Mutating a nanobody against a DUF2288 family protein from Arenicella

Target, the DUF2288 protein: MNINEAQSNLVAKLHSETAHCAWRELQRFFAQGKVLVVDPSLDLVSIGVSIAEDDAATLKPLIDAAKISAPSSDLARKWYQDDAELWTLVVAPYVLVQDASREA

Starting nanobody: QVQLQESGGGLVQPGGSLRLSCAASGRISRSHDMSWFRQAPGKEREFVAVAQRLLRSTFYADSVQGRFTVSRDDAKNTVYLQMNSLKPEDTAVYYCAIARSSGSILGFDYWGQGTQVTVSS

In silico complex, binder last:
Amino acid sequence: MNINEAQSNLVAKLHSETAHCAWRELQRFFAQGKVLVVDPSLDLVSIGVSIAEDDAATLKPLIDAAKISAPSSDLARKWYQDDAELWTLVVAPYVLVQDASREA
Amino acid sequence: QVQLQESGGGLVQPGGSLRLSCAASGRISRSHDMSWFRQAPGKEREFVAVAQRLLRSTFYADSVQGRFTVSRDDAKNTVYLQMNSLKPEDTAVYYCAIARSSGSILGFDYWGQGTQVTVSS
């Protein structure tokens, strides 16, 4: 299996595993530092692939720009109060989340 | 397969300090967080702290924030927990854990046997 085939299979897998999830269902993961917030300008599955492949060259500038970050206490409180729904993708050991309101 | 060995537990007076260590042996996944949990008698195991690899950041349970410091030495595959200003409520068996980064399954797949910390006057 070449690299392009392996990456294409991973992309297809992660697309099938992307789902809406209420923030209130993610509290224990948030409390343990497992949640990564992905900026709405980024493709959630592409970031999931980069994490799964440990693509530091792609990830480092995004982390430095805070486009991939931990949820702030203020954001977590707001999402809890609003009963927010988020696009969610699990890439162990992390749960990647992205604001679903950009869906429209 | 990964094996985890905790050390550094013991008996200490309130206000004292201890430093726990957990050395990992075997193959560690590329994206791994190293965490501490604890379990007091009759209570569920609870999260204490994590040294996150991806963001290179640390997270703490509210009950230990400001008193405990987690750190890691990736060259030695070792995580440390510096515990200061210890209280009787910190008495527990402390476990280290490493999450497996295989596929999309959440959880912690590798656990140490634990080290006892007792805070008592």

The target site joins helical stretches, including R28, F29, Q32, I51 and I63, to strands and loops carrying G33, K34, L36, D54 and V90 through V95. At the start, the binder's CDR2 leucines L54 and L55 rest on target L36 and I63, its CDR1 meets target Y94, and its CDR3 reaches target F29 and P93. Numbering runs sequentially along each chain, without an antibody scheme. All structures and outcomes here are computed predictions, not measurements. Each trial mutates the working design, the best so far.

Trial 1. Problem: Is Q52E/S104K/I105V predicted to weaken or strengthen the binder's grip? Solution: To weaken it greatly, so the starting design stays. Binder Q52 originally hydrogen-bonds to the backbone of target G33 and lies against target Y94, while binder S104 and I105 only graze target A92. The new charges may be poorly accommodated, but the variant cannot be placed reliably, leaving the cause open.

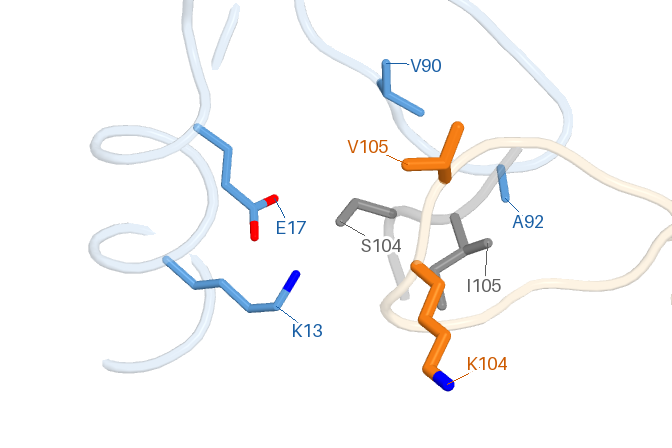
I105V and S104K near target K13, E17, V90 and A92, with old side chains gray, new ones orange and target residues blue. Each close-up shows one of several predicted models, with close polar atoms joined by dashes; a bond that most other predictions lack is treated as absent in the text.

Trial 2. Problem: Is L55Y/L106V/G107T expected to enhance or reduce affinity? Solution: A large reduction is expected, and the set is dropped. Binder L55 nestles among target L36, I63, S69 and A70, and binder L106 leans on target F29. Tyrosine may be too bulky for the first spot and valine too short for the second, though no dependable complex emerges to check either idea.

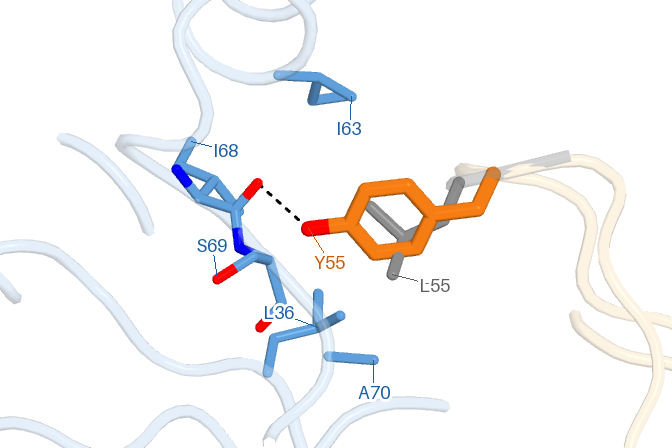
L55Y beside target L36, I63, I68, S69 and A70.

Trial 3. Problem: The claim is that S31T/D33S/A99M is a better predicted binder than the working design. Agree or disagree? Solution: Disagree; it fares far worse and is discarded. Beforehand, binder D33 hydrogen-bonds to target Y94 and the small binder A99 sits against target P93. Methionine could crowd that proline, but the variant's placement is too uncertain to blame any one mutation.

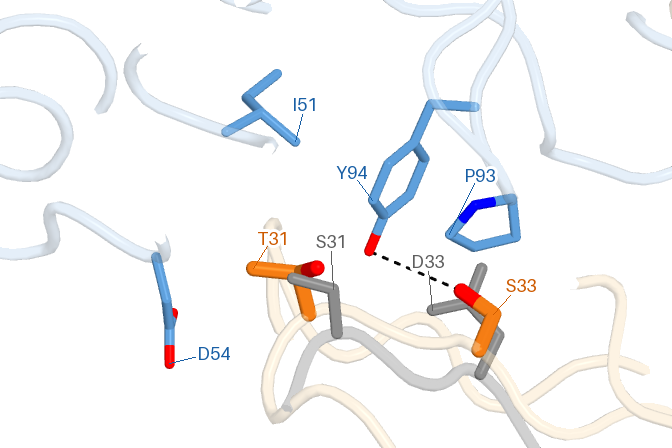
S31T and D33S near target I51, D54, P93 and Y94.

Trial 4. Problem: Is predicted binding lost with S104V/L106I/G107D? Solution: Yes, it declines, and the starting design remains. Binder I106 keeps target F29 and adds target V90, while binder V104 skims target A92 as serine does. Binder D107 lacks even glycine's faint contact with target K34. Losing glycine's flexibility might outweigh the added packing.

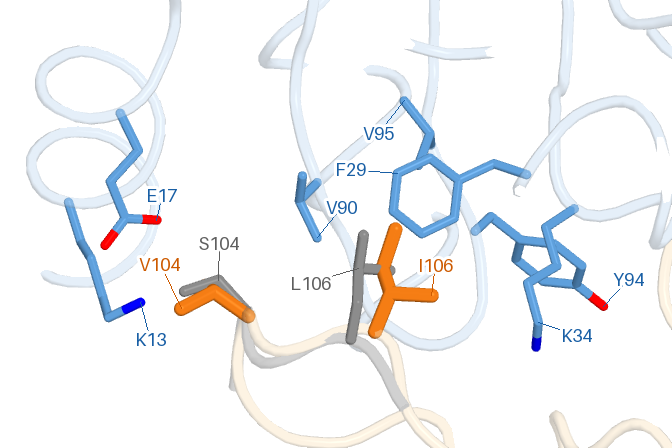
L106I and S104V with target K13, E17, F29, V90 and V95.

Trial 5. Problem: Does R100K/S104L/F108Y weaken or strengthen the modelled grip? Solution: It strengthens it, and all three mutations join the working design. Binder L104 reaches target K13 and E17, whose side-chain carbons offer a leucine some nonpolar surface. Binder F108 only brushes target Q32 and K34, whereas tyrosine, with its added hydroxyl, hydrogen-bonds to both and rests on the lysine. Binder K100 stays peripheral, and binder L106 gains target A92 and P93. The credit cannot be divided from this trial alone.

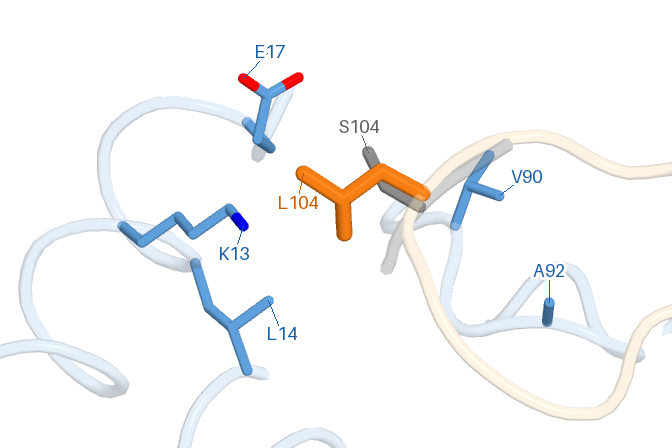
S104L near target K13, L14, E17, V90 and A92.

Trial 6. Problem: Is Y108L expected to be affinity-enhancing or affinity-reducing? Solution: Expected to be reducing, so Y108 stays. Leucine's side chain cannot form tyrosine's hydrogen bonds to target Q32 and K34, and it finds no lasting contact. Binder L106 also loses target A92, though binder F37 gains target Q32. This single mutation suggests that tyrosine's reach and polar tip matter here.

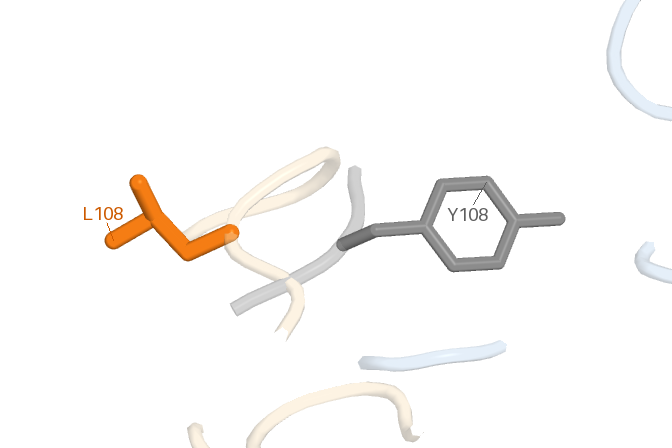
Y108L, with the old binder laid onto the new pose and no target residue close enough to draw.

Trial 7. Problem: S102M is claimed to improve on the working design. Agree or disagree? Solution: Disagree; predicted binding is worse, and serine is retained. Either residue at binder position 102 makes only glancing contact with target A92, so the contacts do not explain the decline.

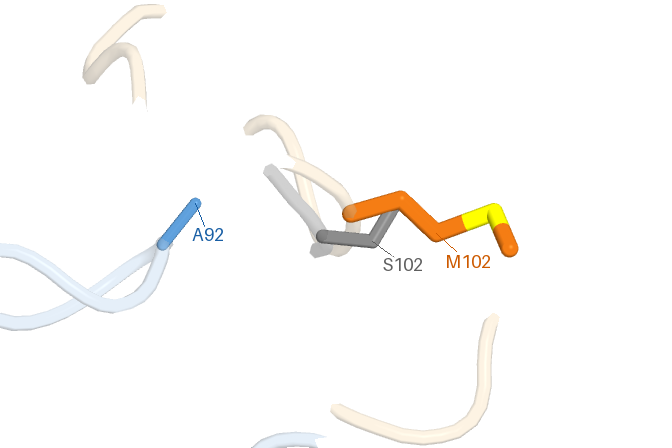
S102M beside target A92.

Trial 8. Problem: Does computed binding fall with L54I/I105L/G107Y? Solution: Yes, it falls, and none is kept. Binder I54 holds target I51 and gains L36, but loses target I63 and the backbone hydrogen bond to Y94. Binder L105 gains target F29, V90 and V95, while binder Y107 finds no stable partner. Binder S31 loses its hydrogen bond to target D54, and binder L104 leaves target K13 and E17. The scattered losses apparently outweigh the new packing.

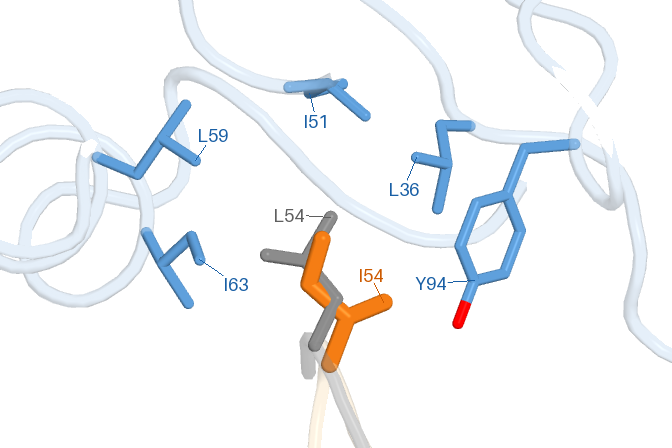
L54I among target L36, I51, L59, I63 and Y94.

Trial 9. Problem: Would S31T/R53A/F59Y loosen or tighten the predicted grip? Solution: It loosens it sharply, leaving the working design unchanged. Binder Y59 adds target Q32 to its contact with G33, while binder Y108 loses its hydrogen bond to that glutamine, perhaps through competition. Binder T31 gives up serine's hydrogen bond to target D54. Binder position 53 stays marginal, and a new contact between binder L104 and target L14 does not rescue the set.

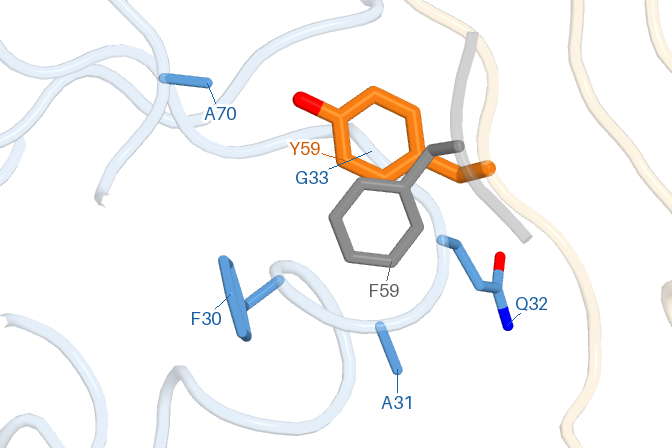
F59Y near target F30, A31, Q32, G33 and A70.

Trial 10. Problem: Should V50L/F59Q/L106D be expected to raise or lower affinity? Solution: To lower it greatly, so the set is rejected. Binder L106 covers target F29, V90 and A92 through V95, whereas aspartate scarcely reaches target R28 and F29. Binder L50 and Q59 both touch target G33, but binder Q52 loses its hydrogen bond there, and binder L104 parts from target K13 and E17. Uncovering the hydrophobic patch plausibly contributes.

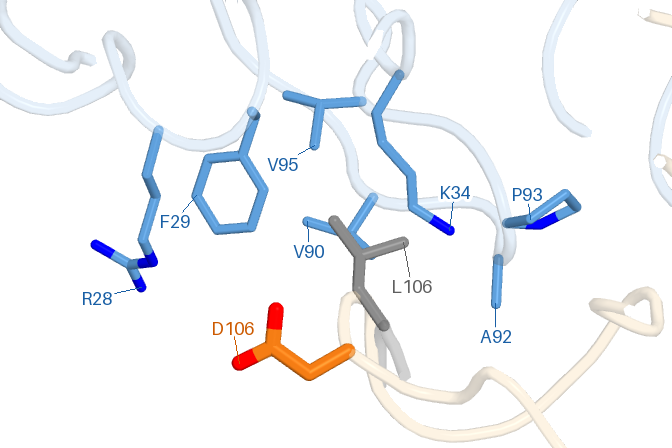
L106D with target R28, F29, V90, A92, P93 and V95.

Trial 11. Problem: Is predicted binding lost with D33L/L106E? Solution: No, it is gained, and both mutations are carried forward. Binder L33 trades aspartate's hydrogen bond to target Y94 for packing against target K34 and P93. Binder E106 surrenders much of leucine's coverage but keeps target F29 and forms a salt bridge with target R28, probably helped by being longer than aspartate. Backbone hydrogen bonds appear from binder S31 to target Y94 and binder S102 to target A92, and binder I105 meets target F29. Together these seem to outweigh binder L104 leaving target K13 and E17, and binder Y108 losing its bond to target K34.

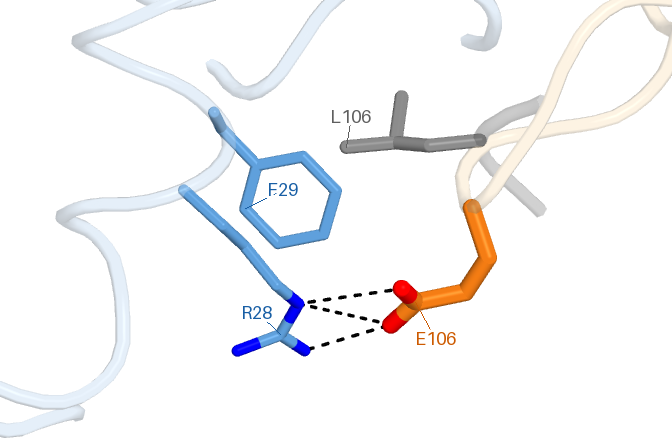
L106E beside target R28 and F29, with the old binder laid onto the new pose.

Trial 12. Problem: Does K100N/Y108Q cost any modelled binding? Solution: Yes, binding is predicted to decline, and neither is adopted. Binder Y108 hydrogen-bonds to target Q32 and lies along K34, but glutamine hardly engages either, suggesting that polarity cannot replace the ring. Binder position 100 remains peripheral. The backbone bond from binder S102 to target A92 disappears, although binder R30 gains one to target D54 and binder L33 reaches target Y94.

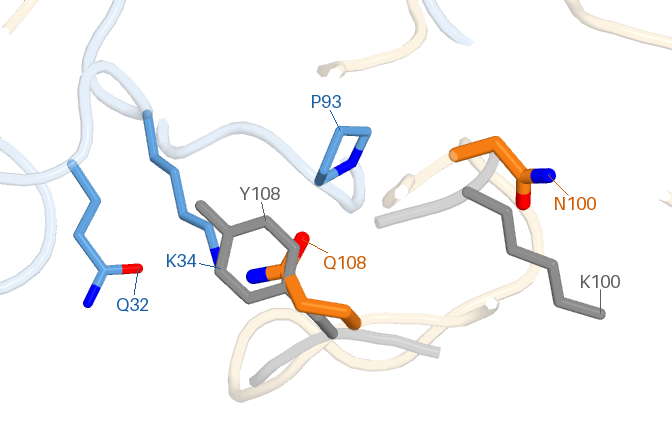
Y108Q and K100N near target Q32, K34 and P93.

Trial 13. Problem: Does I28T/S101L/S102G weaken or strengthen the computed grip? Solution: It strengthens it, giving a new working design. Where binder S101 merely brushes target A92 and P93, leucine settles against target I51, A52 and D54. Binder G102 preserves the backbone-to-backbone hydrogen bond with target A92, which needs no side chain, and binder position 28 has no persistent contact either way. Leucine's packing is the likeliest benefit, though it is not tested alone.

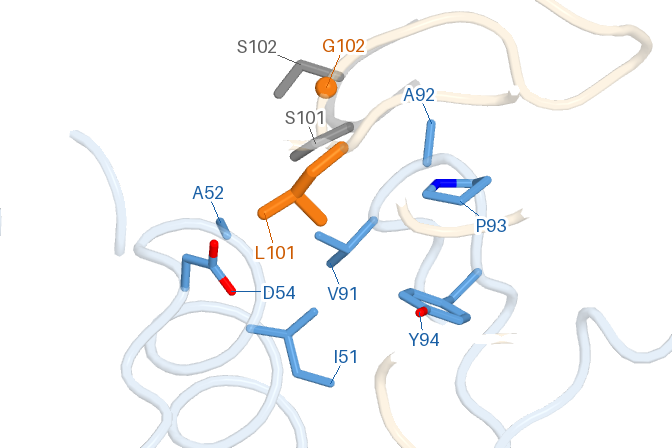
S101L and S102G with target I51, A52, D54, A92 and P93.

Trial 14. Problem: Is L101W expected to enhance or reduce affinity? Solution: Expected to reduce it, so L101 stays. The binder's tryptophan keeps target A52 and finds V91, but loses target I51 and D54. Its broad, rigid ring seems unable to sit where leucine fits.

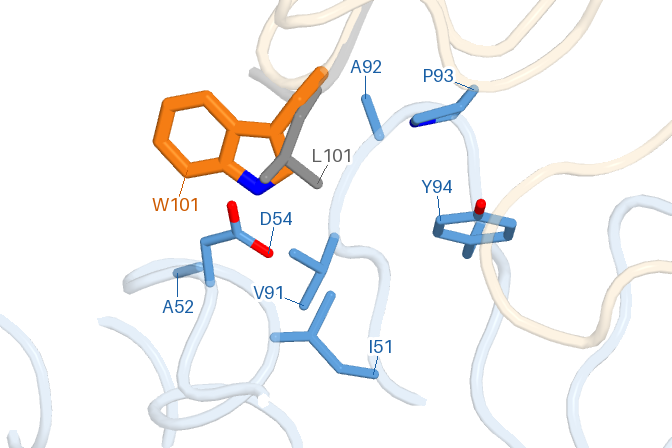
L101W near target I51, A52, D54 and V91.

Trial 15. Problem: The claim is that Q52N is a better predicted binder than the working design. Agree or disagree? Solution: Agree, and it is kept. Binder Q52 hydrogen-bonds to the backbone of target G33 and leans on Y94; the shorter asparagine hydrogen-bonds to target Y94 instead. Binder F37 gains target Q32 and binder L54 gains target L59, suggesting a snugger fit. That apparently offsets binder F59 leaving target A70 and binder R56 approaching the likewise positive target K60.

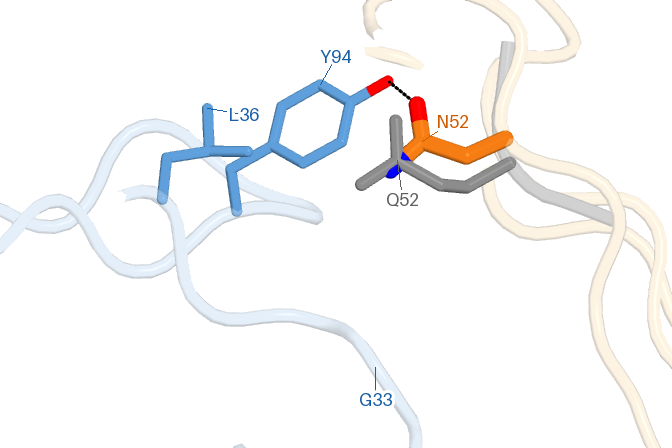
Q52N beside target G33, L36 and Y94.

Trial 16. Problem: Is predicted binding lost with H32R/L33I/L54Y? Solution: Yes, it drops steeply, and the set is discarded. In the working design, binder H32 hydrogen-bonds to target D54 and Y94, binder L33 covers target K34, P93 and Y94, and binder L54 also touches that tyrosine. Reshaping all these neighbors may disrupt a close fit, but the variant has no trustworthy modelled position to show how.

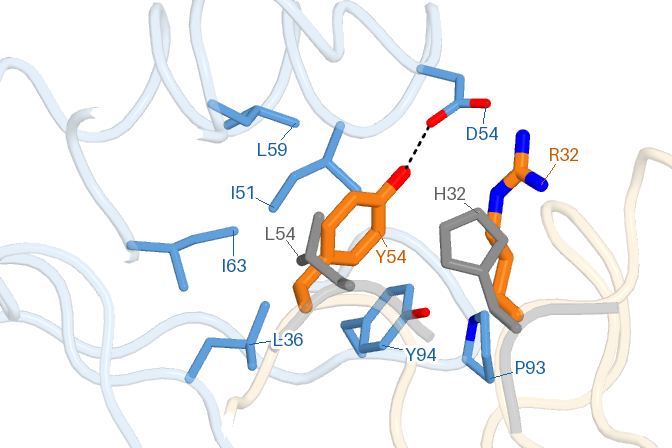
L54Y and H32R among target I51, D54, L59, I63, P93 and Y94.

Trial 17. Problem: Is L54N predicted to weaken or strengthen the grip? Solution: To weaken it greatly, so leucine remains. Binder L54 occupies a hydrophobic cluster of target I51, L59, I63 and Y94, and with asparagine no reliable complex is predicted. Since the two side chains are similar in size, the likely penalty is placing a polar amide in oily surroundings.

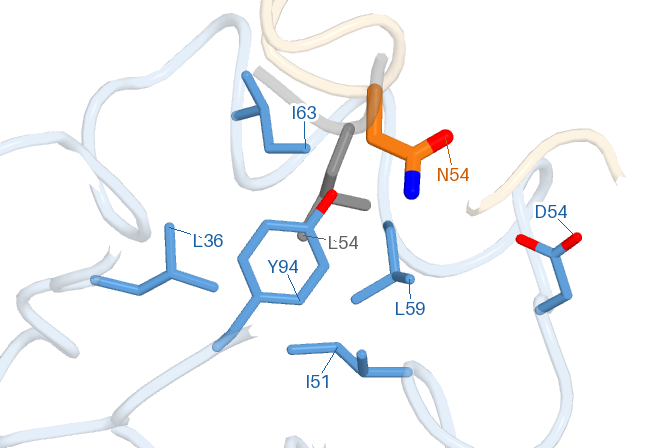
L54N near target L36, I51, L59, I63 and Y94, with the variant laid onto the earlier design's pose.

The best design overall comes from trial 15 and carries I28T/D33L/Q52N/R100K/S101L/S102G/S104L/L106E/F108Y. It is predicted to bind far better than the start, with a confidently modelled interface.

Final nanobody: QVQLQESGGGLVQPGGSLRLSCAASGRTSRSHLMSWFRQAPGKEREFVAVANRLLRSTFYADSVQGRFTVSRDDAKNTVYLQMNSLKPEDTAVYYCAIAKLGGLIEGYDYWGQGTQVTVSS

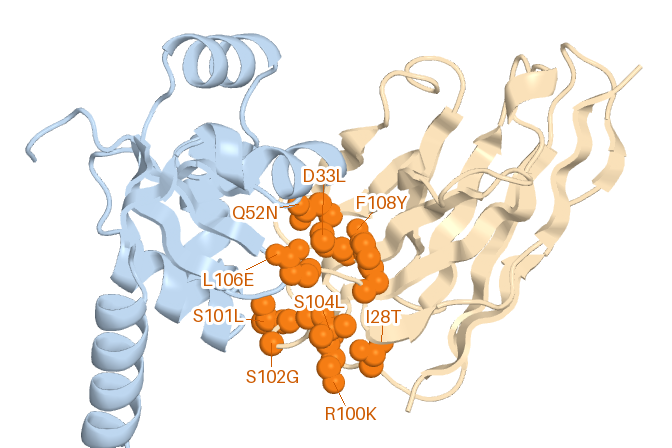
The whole final complex, with the target pale blue, the binder pale orange and side chains that differ from the start as orange spheres.

For this target, the predictions favor leucines on its hydrophobic patches: binder L54 against target I51, L59, I63 and Y94, binder L55 against target L36, I63 and I68 through A70, binder L101 against target I51, and binder L33 over target P93 and Y94. Target Y94 also takes hydrogen bonds from binder H32 and from a short amide at binder position 52. Binder I105 covers target F29, V90 and V95, while binder F37, F47 and F59 gather around target Q32.

Around that core, the models favor salt bridges from binder E106 to target R28 and binder R56 to target D64, along with a tyrosine at binder position 108 against target K34. Binder glycines 102 and 107 supply backbone hydrogen bonds to target A92 and K34, respectively.

The clearest things to avoid, each predicted to hurt on its own, are asparagine at binder position 54, tryptophan at 101, methionine at 102 and leucine at 108. Tyrosine at binder position 54 or 55, aspartate at 106 and replacements for G107 also look unfavorable, though they appear only alongside other mutations.